The target was a 23S rRNA-associated protein from Rhodanobacteraceae.

Target sequence: MALKPGHYRLLVWQEAMRLVRQVYLVTDGMPGKERYGLQSQIRRAVTSIPSNIAEGAARGSKAEYMRFLQIARGSLMELDTQLLLGQDLGYLGYDDGLRSAMESVLVKLNGLISSKQTGGKRA

Starting minibinder: MDSIEELIEKIQESNDQEEKMELAKKLFKALVTGQLKSFSDEDFNLKKAAIKAIASVIKNQKDLEELLKSV

Folding the sequences together gives this model.
């Protein structure tokens, strides 16, 4: 069965939700002093990814949908930066498995964003 | 505006902690806002080098909090 746009968005959302679970696990061992600092920011960034995908889907305009998808992508890039920082500070492990999961979400988000932007060429 | 490479070099060359922190904030913001938007090996290696430079500026929890609130 060919994937419809709504089904593809659901797949991206499901991958983002799996990413949330992975990130919560890798941040669980961070020092208690970071509970309200870097850990909190990492967890906020990762949870915002599926939230913005879902919020974009609830909007009635293409422009707002695109805006929320771009916010989700921005959160993914913020998350990557914060995970790299956490790893360099010795607070968490940002292994190749997690990085591959991040890249998979990015590729799929870019696919969604690209498909909506090409629809705008009539303007 | 300085490139990511230029910001890294300026951090490495500075002897002034306040200057280092302002450069680290600029660099961190560039990374968080997605100036390196690919997972290519080149972009990833540059991002790792940038993070190492930023981390070298952070001496205590206050520094880390200052960096985090800058974005």
């Amino acid at each position: 069965m060919a994937l419809k746009p709504g089904h593809y968005r659901l797949l991206v959302w499901q991958e983002a939700m799996r990413l949330v679970r992975q990130v919560y696990l890798v941040t669980d061992g961070m020092p208690g002093k970071e509970r309200y600092g870097l850990q909190s920011q990492i967890r906020r960034a990762v949870t915002s990814i599926p939230s913005n995908i879902a919020e974009g889907a609830a909007r009635g305009s293409k422009a707002e949908y695109m805006r929320f998808l771009q916010i989700a992508r921005g959160s993914l890039m913020e998350l990557d930066t914060q995970l790299l920082l956490g790893q360099d500070l010795g607070y968490l492990g940002y292994d190749d498995g997690l990085r591959s999961a991040m890249e998979s979400v990015l590729v799929k988000l870019n696919g969604l964003i690209s498909s909506k932007q090409t629809g705008g060429k009539r303007a | 505006m300085d490139s990511i490479e230029e910001l890294i070099e300026k951090i490495q060359e500075s002897n002034d902690q306040e200057e280092k922190m302002e450069l680290a904030k600029k660099l961190f913001k560039a990374l968080v806002t997605g100036q390196l938007k690919s997972f290519s090996d080149e972009d990833f290696n540059l991002k790792k080098a940038a993070i190492k430079a930023i981390a070298s500026v952070i001496k205590n929890q206050k520094d880390l909090e200052e960096l985090l609130k800058s974005v």

All structures and mutation outcomes here were computed predictions, not measurements.

## Design 1: K37Y

The binder's loop residue Lys37 sat near a like charge, target Arg73. With K37Y, the modelled interface improved. Tyr37 lay against target Met77 and Leu106, probably trading repulsion for hydrophobic contact. This design became the template, the best so far and the basis for further mutations.

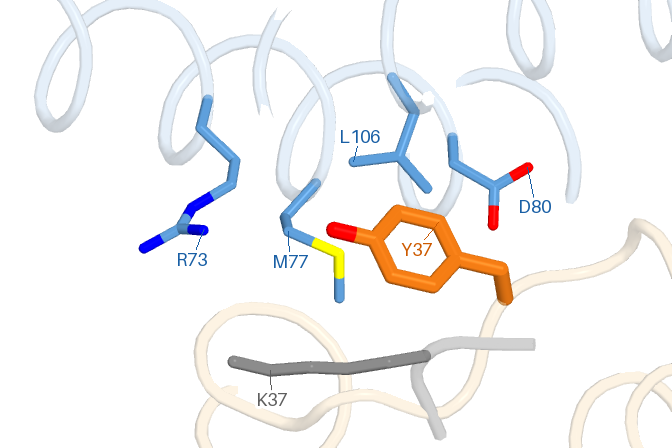
K37Y beside target Arg73, Met77 and Leu106, with the old side chain gray, the new one orange and target residues blue. These views use one predicted model apiece and draw its polar contacts as dashes; only those that persist from model to model count as bonds in the text.

## Design 2: L67F

L67F enlarged a helix 4 residue that only grazed target Leu85. Predicted binding was much weaker. Phe67 rested against Leu85 and contacts appeared elsewhere too, so the contacts did not explain the loss.

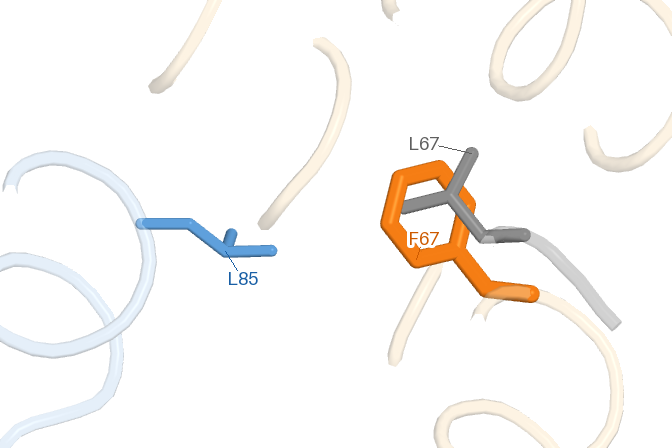
L67F next to target Leu85.

## Design 3: V32R, F44W, K47D

V32R replaced a helix 2 valine touching target Glu78 and Thr81. In helix 3, F44W altered a light contact with target Leu84 and Arg99, and K47D replaced a lysine that salt-bridged target Asp80, hydrogen-bonded to Thr81 and touched Leu84. The design was far inferior by the score and could not be placed reliably. Repulsion between Asp47 and target Asp80 may have contributed.

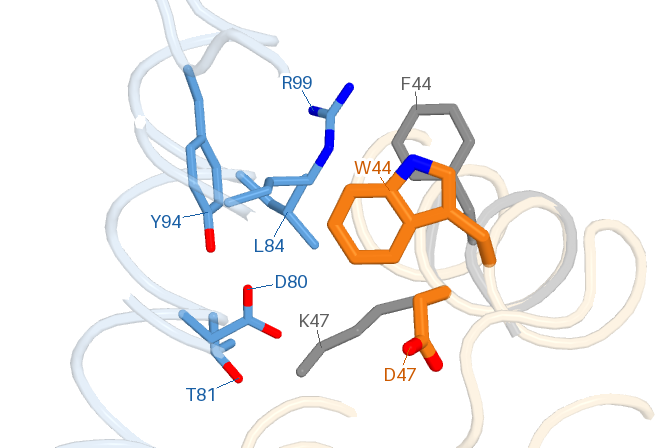
F44W and K47D near target Asp80, Leu84 and Arg99.

## Design 4: F28T, Y37I, S38M

F28T removed a helix 2 ring lying on target Thr81 and Leu85. In the loop, Y37I replaced the tyrosine on target Met77 and Leu106, and S38M a serine hydrogen-bonded to target Asp80. The modelled interface deteriorated. Met38 reached target Met77, Asp80 and Leu106, but Thr28 and Ile37 made no consistent contact, suggesting that one methionine could not make up for two rings.

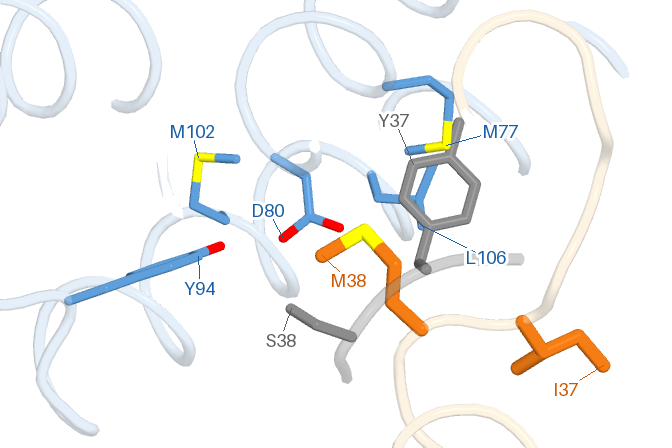
S38M and Y37I among target Met77, Asp80 and Leu106.

## Design 5: F28L, I51Q, V71K

F28L trimmed the ring on target Thr81 and Leu85, I51Q changed a helix 3 residue lying against target Leu84, Leu85 and Asp88, and V71K altered the terminal residue, which had no regular partner. Together they were predicted to destabilize the complex greatly. No clear binding mode emerged, perhaps because the target's leucines lost hydrophobic cover.

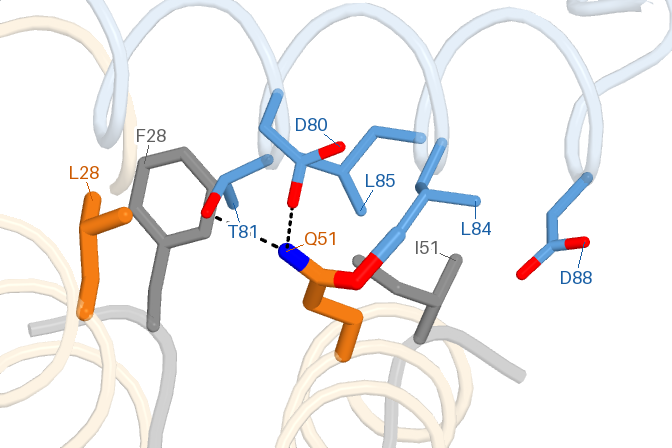
I51Q and F28L around target Thr81, Leu84 and Leu85.

## Design 6: K52N, Q61K

K52N replaced a helix 3 lysine salt-bridged to target Asp88, and Q61K a helix 4 glutamine hydrogen-bonded to target Glu34. This design was predicted to bind worse. Lys61 formed a salt bridge with Glu34 and a hydrogen bond to the backbone of target Lys33, while Asn52 scarcely reached Asp88. The new charge pair apparently did not compensate for the old.

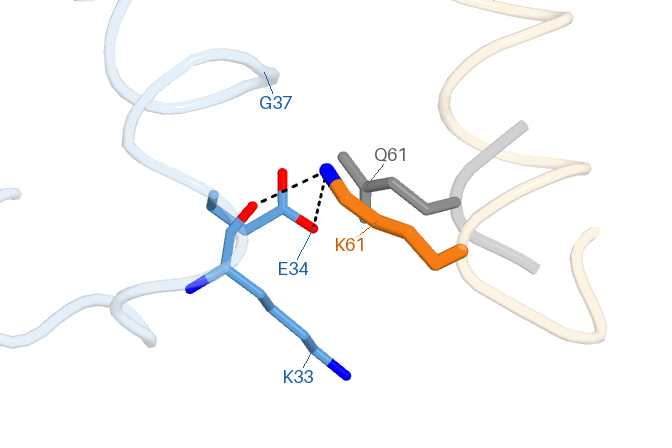
Q61K beside target Lys33 and Glu34.

## Design 7: Y37K, L67F

Y37K returned the tyrosine on target Met77 and Leu106 to lysine, while L67F again enlarged the leucine near target Leu85. The modelled interface deteriorated sharply, leaving the binder's placement uncertain. This agreed with the earlier single mutations, which favored Tyr37 and Leu67.

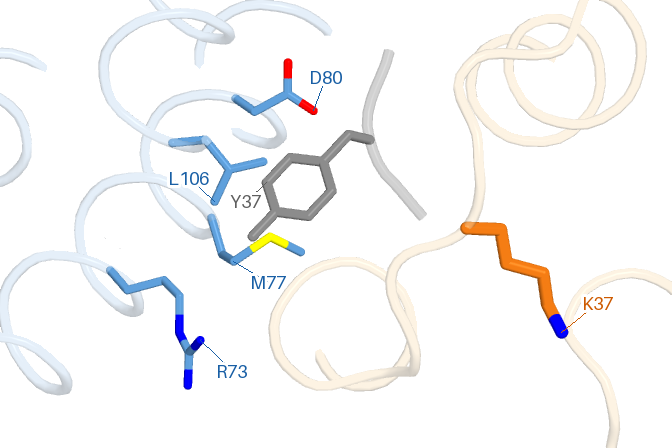
Y37K near target Arg73, Met77 and Leu106.

## Design 8: F44L, L68E

F44L shrank the residue brushing target Leu84 and Arg99, and L68E replaced a helix 4 leucine seated on target Gly37, Leu38 and Gln41. Predicted binding became far weaker. Leu44 touched Arg99. Glu68 still met Gly37 and hydrogen-bonded to the Leu38 backbone, but lay near target Glu34, a plausible source of repulsion.

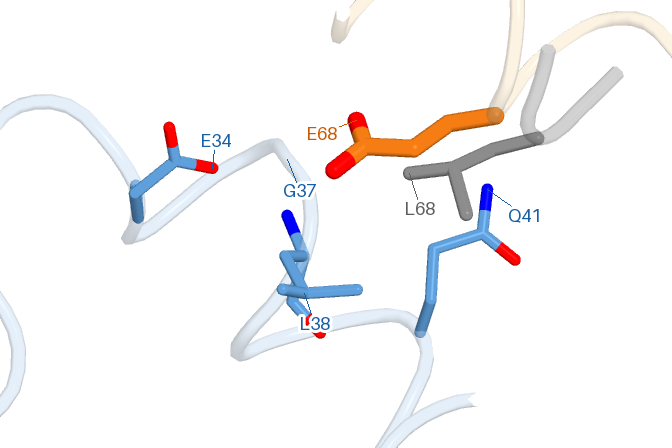
L68E among target Glu34, Gly37, Leu38 and Gln41.

## Design 9: L64A

Leu64 in helix 4 leaned on target Leu89. L64A alone was predicted to destabilize the complex severely, and no dependable arrangement remained. Alanine was probably too short to maintain that hydrophobic contact.

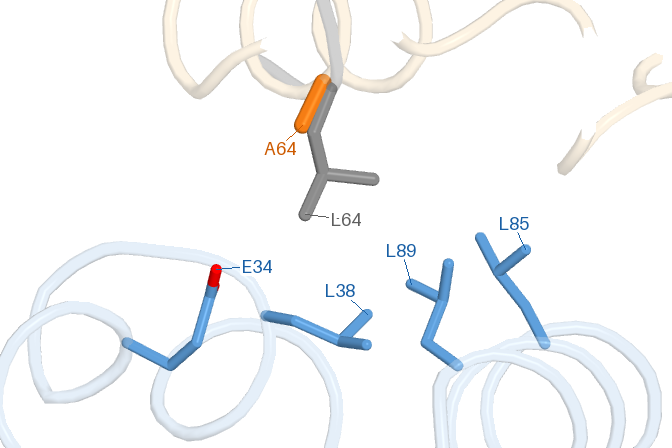
L64A near target Leu38, Leu85 and Leu89.

## Design 10: K47E

K47E reversed the charge of the lysine engaging target Asp80, Thr81 and Leu84. By the score, the result was far inferior. The binder had no well-defined position, most likely because a salt bridge had become a confrontation between two acids.

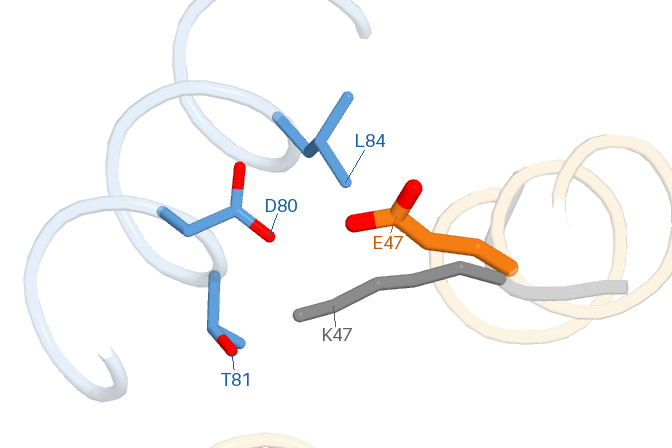
K47E beside target Asp80, Thr81 and Leu84.

## Design 11: S38Y, K47Y

S38Y and K47Y put tyrosines in place of two polar partners of target Asp80. The design was predicted to bind much worse, with no trustworthy model of the complex. Bulky neutral rings may have served the carboxylate less well than a small hydroxyl and a positive charge.

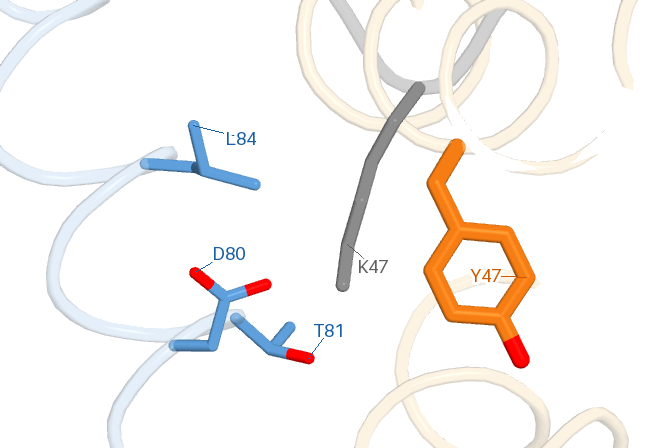
K47Y near target Asp80, Thr81 and Leu84.

## Design 12: Q35H, L67M

Q35H changed a loop residue skimming target Met77, and L67M the leucine skimming target Leu85. Predicted binding was weaker. Neither new side chain held a contact, hinting that even marginal positions mattered.

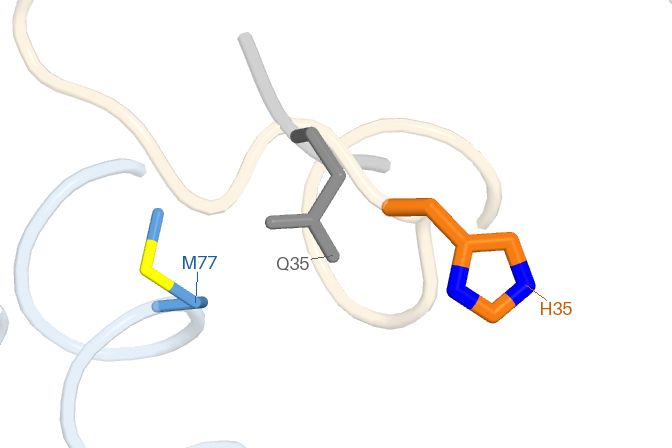
Q35H next to target Met77.

## Design 13: L36Y, I51N, K52Y

L36Y enlarged a loop residue just reaching target Met77, I51N replaced the isoleucine on target Leu84, Leu85 and Asp88, and K52Y the lysine paired with Asp88. The modelled interface deteriorated greatly, and its geometry was unresolved. Losing hydrophobic contact and a salt bridge together was a likely cause.

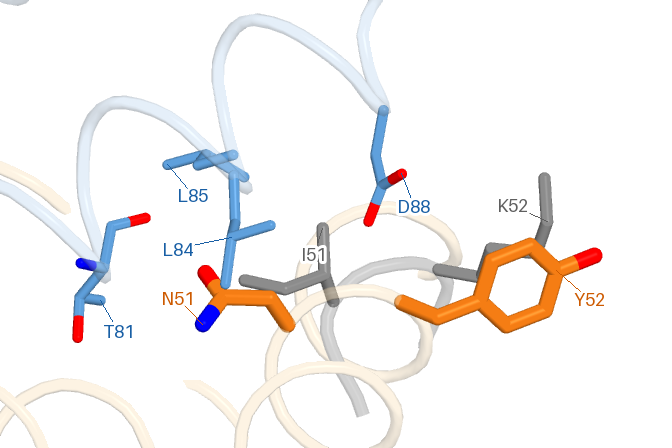
I51N and K52Y around target Leu84, Leu85 and Asp88.

## Design 14: F28D, L31T

F28D and L31T changed two helix 2 residues that met target Thr81, with Phe28 also covering target Leu85. The pair was predicted to destabilize the complex strongly, and no convincing orientation was found. Short polar side chains presumably suited this largely nonpolar patch poorly.

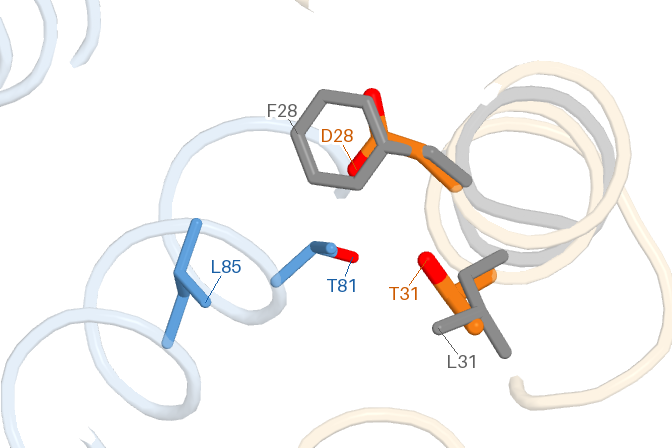
F28D and L31T beside target Thr81 and Leu85.

## Design 15: S38Y, K52N, L68V

S38Y and K52N replaced partners of target Asp80 and Asp88, respectively, while L68V shortened the leucine on target Gly37, Leu38 and Gln41. The design scored as far inferior. Tyr38 met target Arg73, Asn52 hardly touched Asp88, and Val68 lost Leu38. Despite gains elsewhere, binder Phe39 also lost target Met102 and Glu103, suggesting that the loop had shifted.

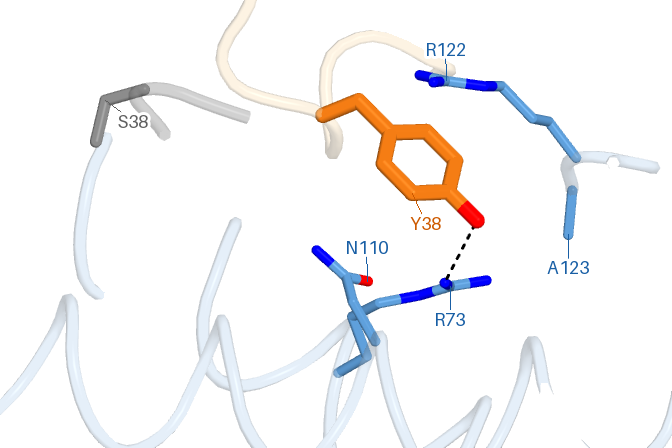
S38Y near target Arg73 and Asn110.

## Design 16: L31Q, Y37E, F39Y

L31Q altered the leucine on target Thr81, Y37E the tyrosine on target Met77 and Leu106, and F39Y a loop ring nestled among target Arg99, Met102, Glu103 and Leu106. Predicted binding was much weaker. Gln31 made a backbone hydrogen bond to Thr81, Glu37 grazed target Arg73, and Tyr39 hydrogen-bonded to target Asn110. These polar contacts seemingly could not replace the lost aromatic packing.

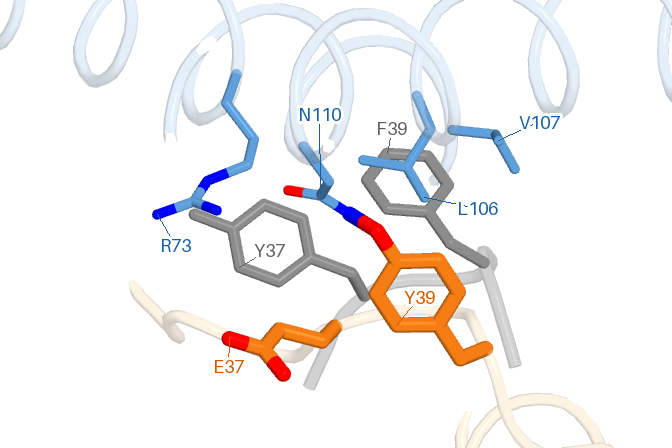
F39Y and Y37E among target Arg73, Leu106 and Asn110.

## Design 17: I58V, L64V

I58V shortened a loop residue at the edge of target Leu85, and L64V the leucine on target Leu89. The modelled interface deteriorated markedly. Both valines only brushed Leu89, with Val64 also grazing target Glu34. As with L64A, insufficient reach was a plausible reason.

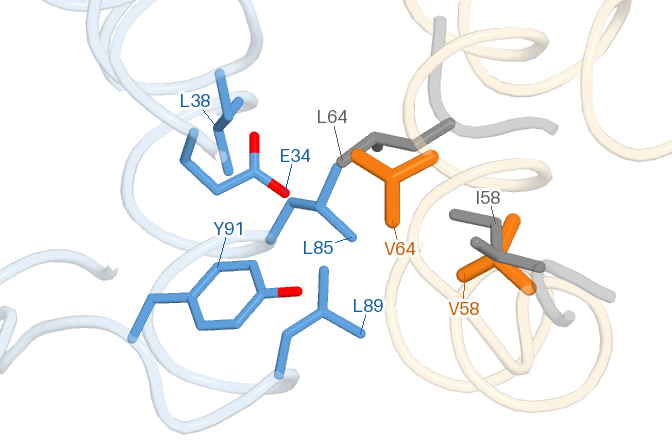
L64V and I58V near target Glu34, Leu85 and Leu89.

## Design 18: V32G, G34S, I51V

V32G removed the side chain on target Glu78 and Thr81, G34S changed a loop glycine grazing target Met77, and I51V trimmed the isoleucine on target Leu84, Leu85 and Asp88. The design was predicted to bind better and became the template.

Val51 kept both leucines, while Gly32 and Ser34 lightly touched Met77. Elsewhere, Ser38 gained a hydrogen bond to target Arg99, Lys52 a backbone hydrogen bond to Asp88, and Ile58 contact with target Leu89. The binder may have settled differently, but no single mutation could be credited.

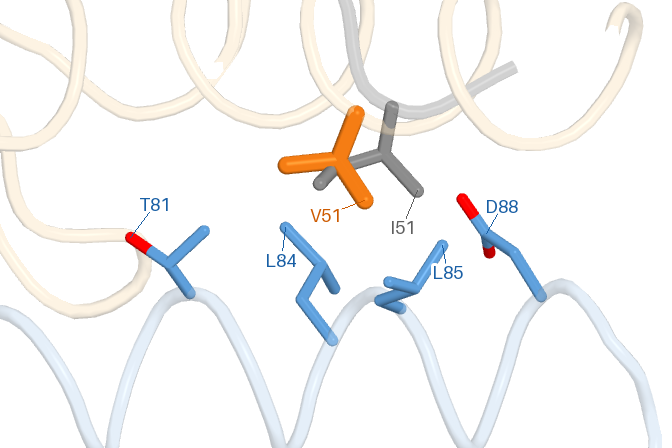
I51V beside target Leu84, Leu85 and Asp88.

## Design 19: G32V, K47R

G32V restored valine where glycine had skimmed target Met77, and K47R replaced the lysine engaging target Asp80, Thr81 and Leu84. The modelled interface improved over the new template, and both mutations were kept.

Val32 touched target Glu78, and Arg47 retained the salt bridge to Asp80. Ser38 lost its hydrogen bonds, but Tyr37 reached target Arg73, and Tyr37 and Phe39 gained backbone hydrogen bonds to target Asn110 and Arg99, respectively. Restored packing, arginine's broader charged group or the loop's adjustment could each have helped.

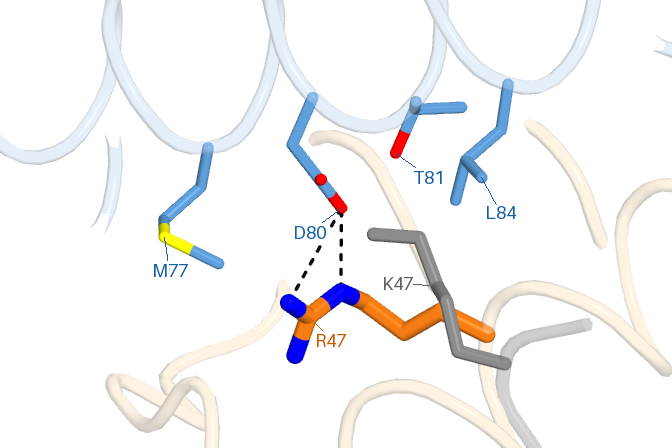
K47R near target Met77, Asp80, Thr81 and Leu84.

## What the predictions favor

Design 19 was the best overall. It carried G34S, K37Y, K47R and I51V, and its predicted binding was far stronger than that of the starting design.

Final sequence: MDSIEELIEKIQESNDQEEKMELAKKLFKALVTSQLYSFSDEDFNLRKAAVKAIASVIKNQKDLEELLKSV

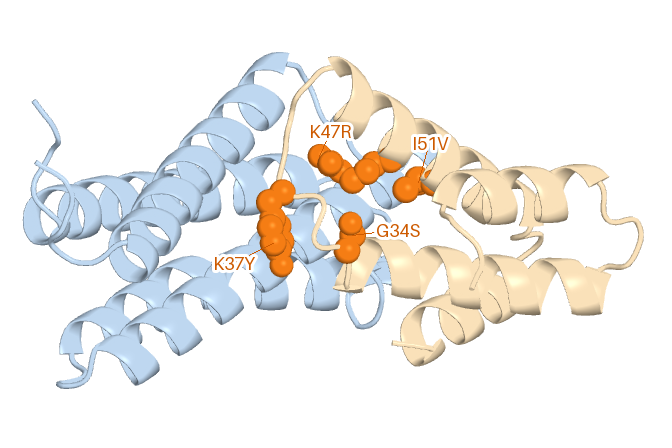
The final complex, with the target pale blue, the binder pale orange and side chains that differ from the start as orange spheres.

The predictions favored a hydrophobic binder face along target Thr81, Leu84, Leu85 and Leu89, made of Phe28, Leu31, valine or isoleucine at 51, and a full-length leucine at 64. Binder Leu68 extended this face to target Leu38. In the binder's loop, they favored aromatic rings, with Tyr37 on target Met77 and Leu106, and Phe39 against target Arg99, Met102 and Leu106. They also favored positive charges opposite the target's acids: arginine or lysine at 47 for Asp80, and lysine at 52 for Asp88.

Single mutations gave the clearest evidence of what to avoid in the binder: lysine at 37, an acid at 47, alanine at 64 and phenylalanine at 67. Combined mutations argued less conclusively against polar residues at 28 and 51, bulky ones at 38 and an acid at 68. New contacts alone did not ensure stronger predicted binding, especially when established packing was lost.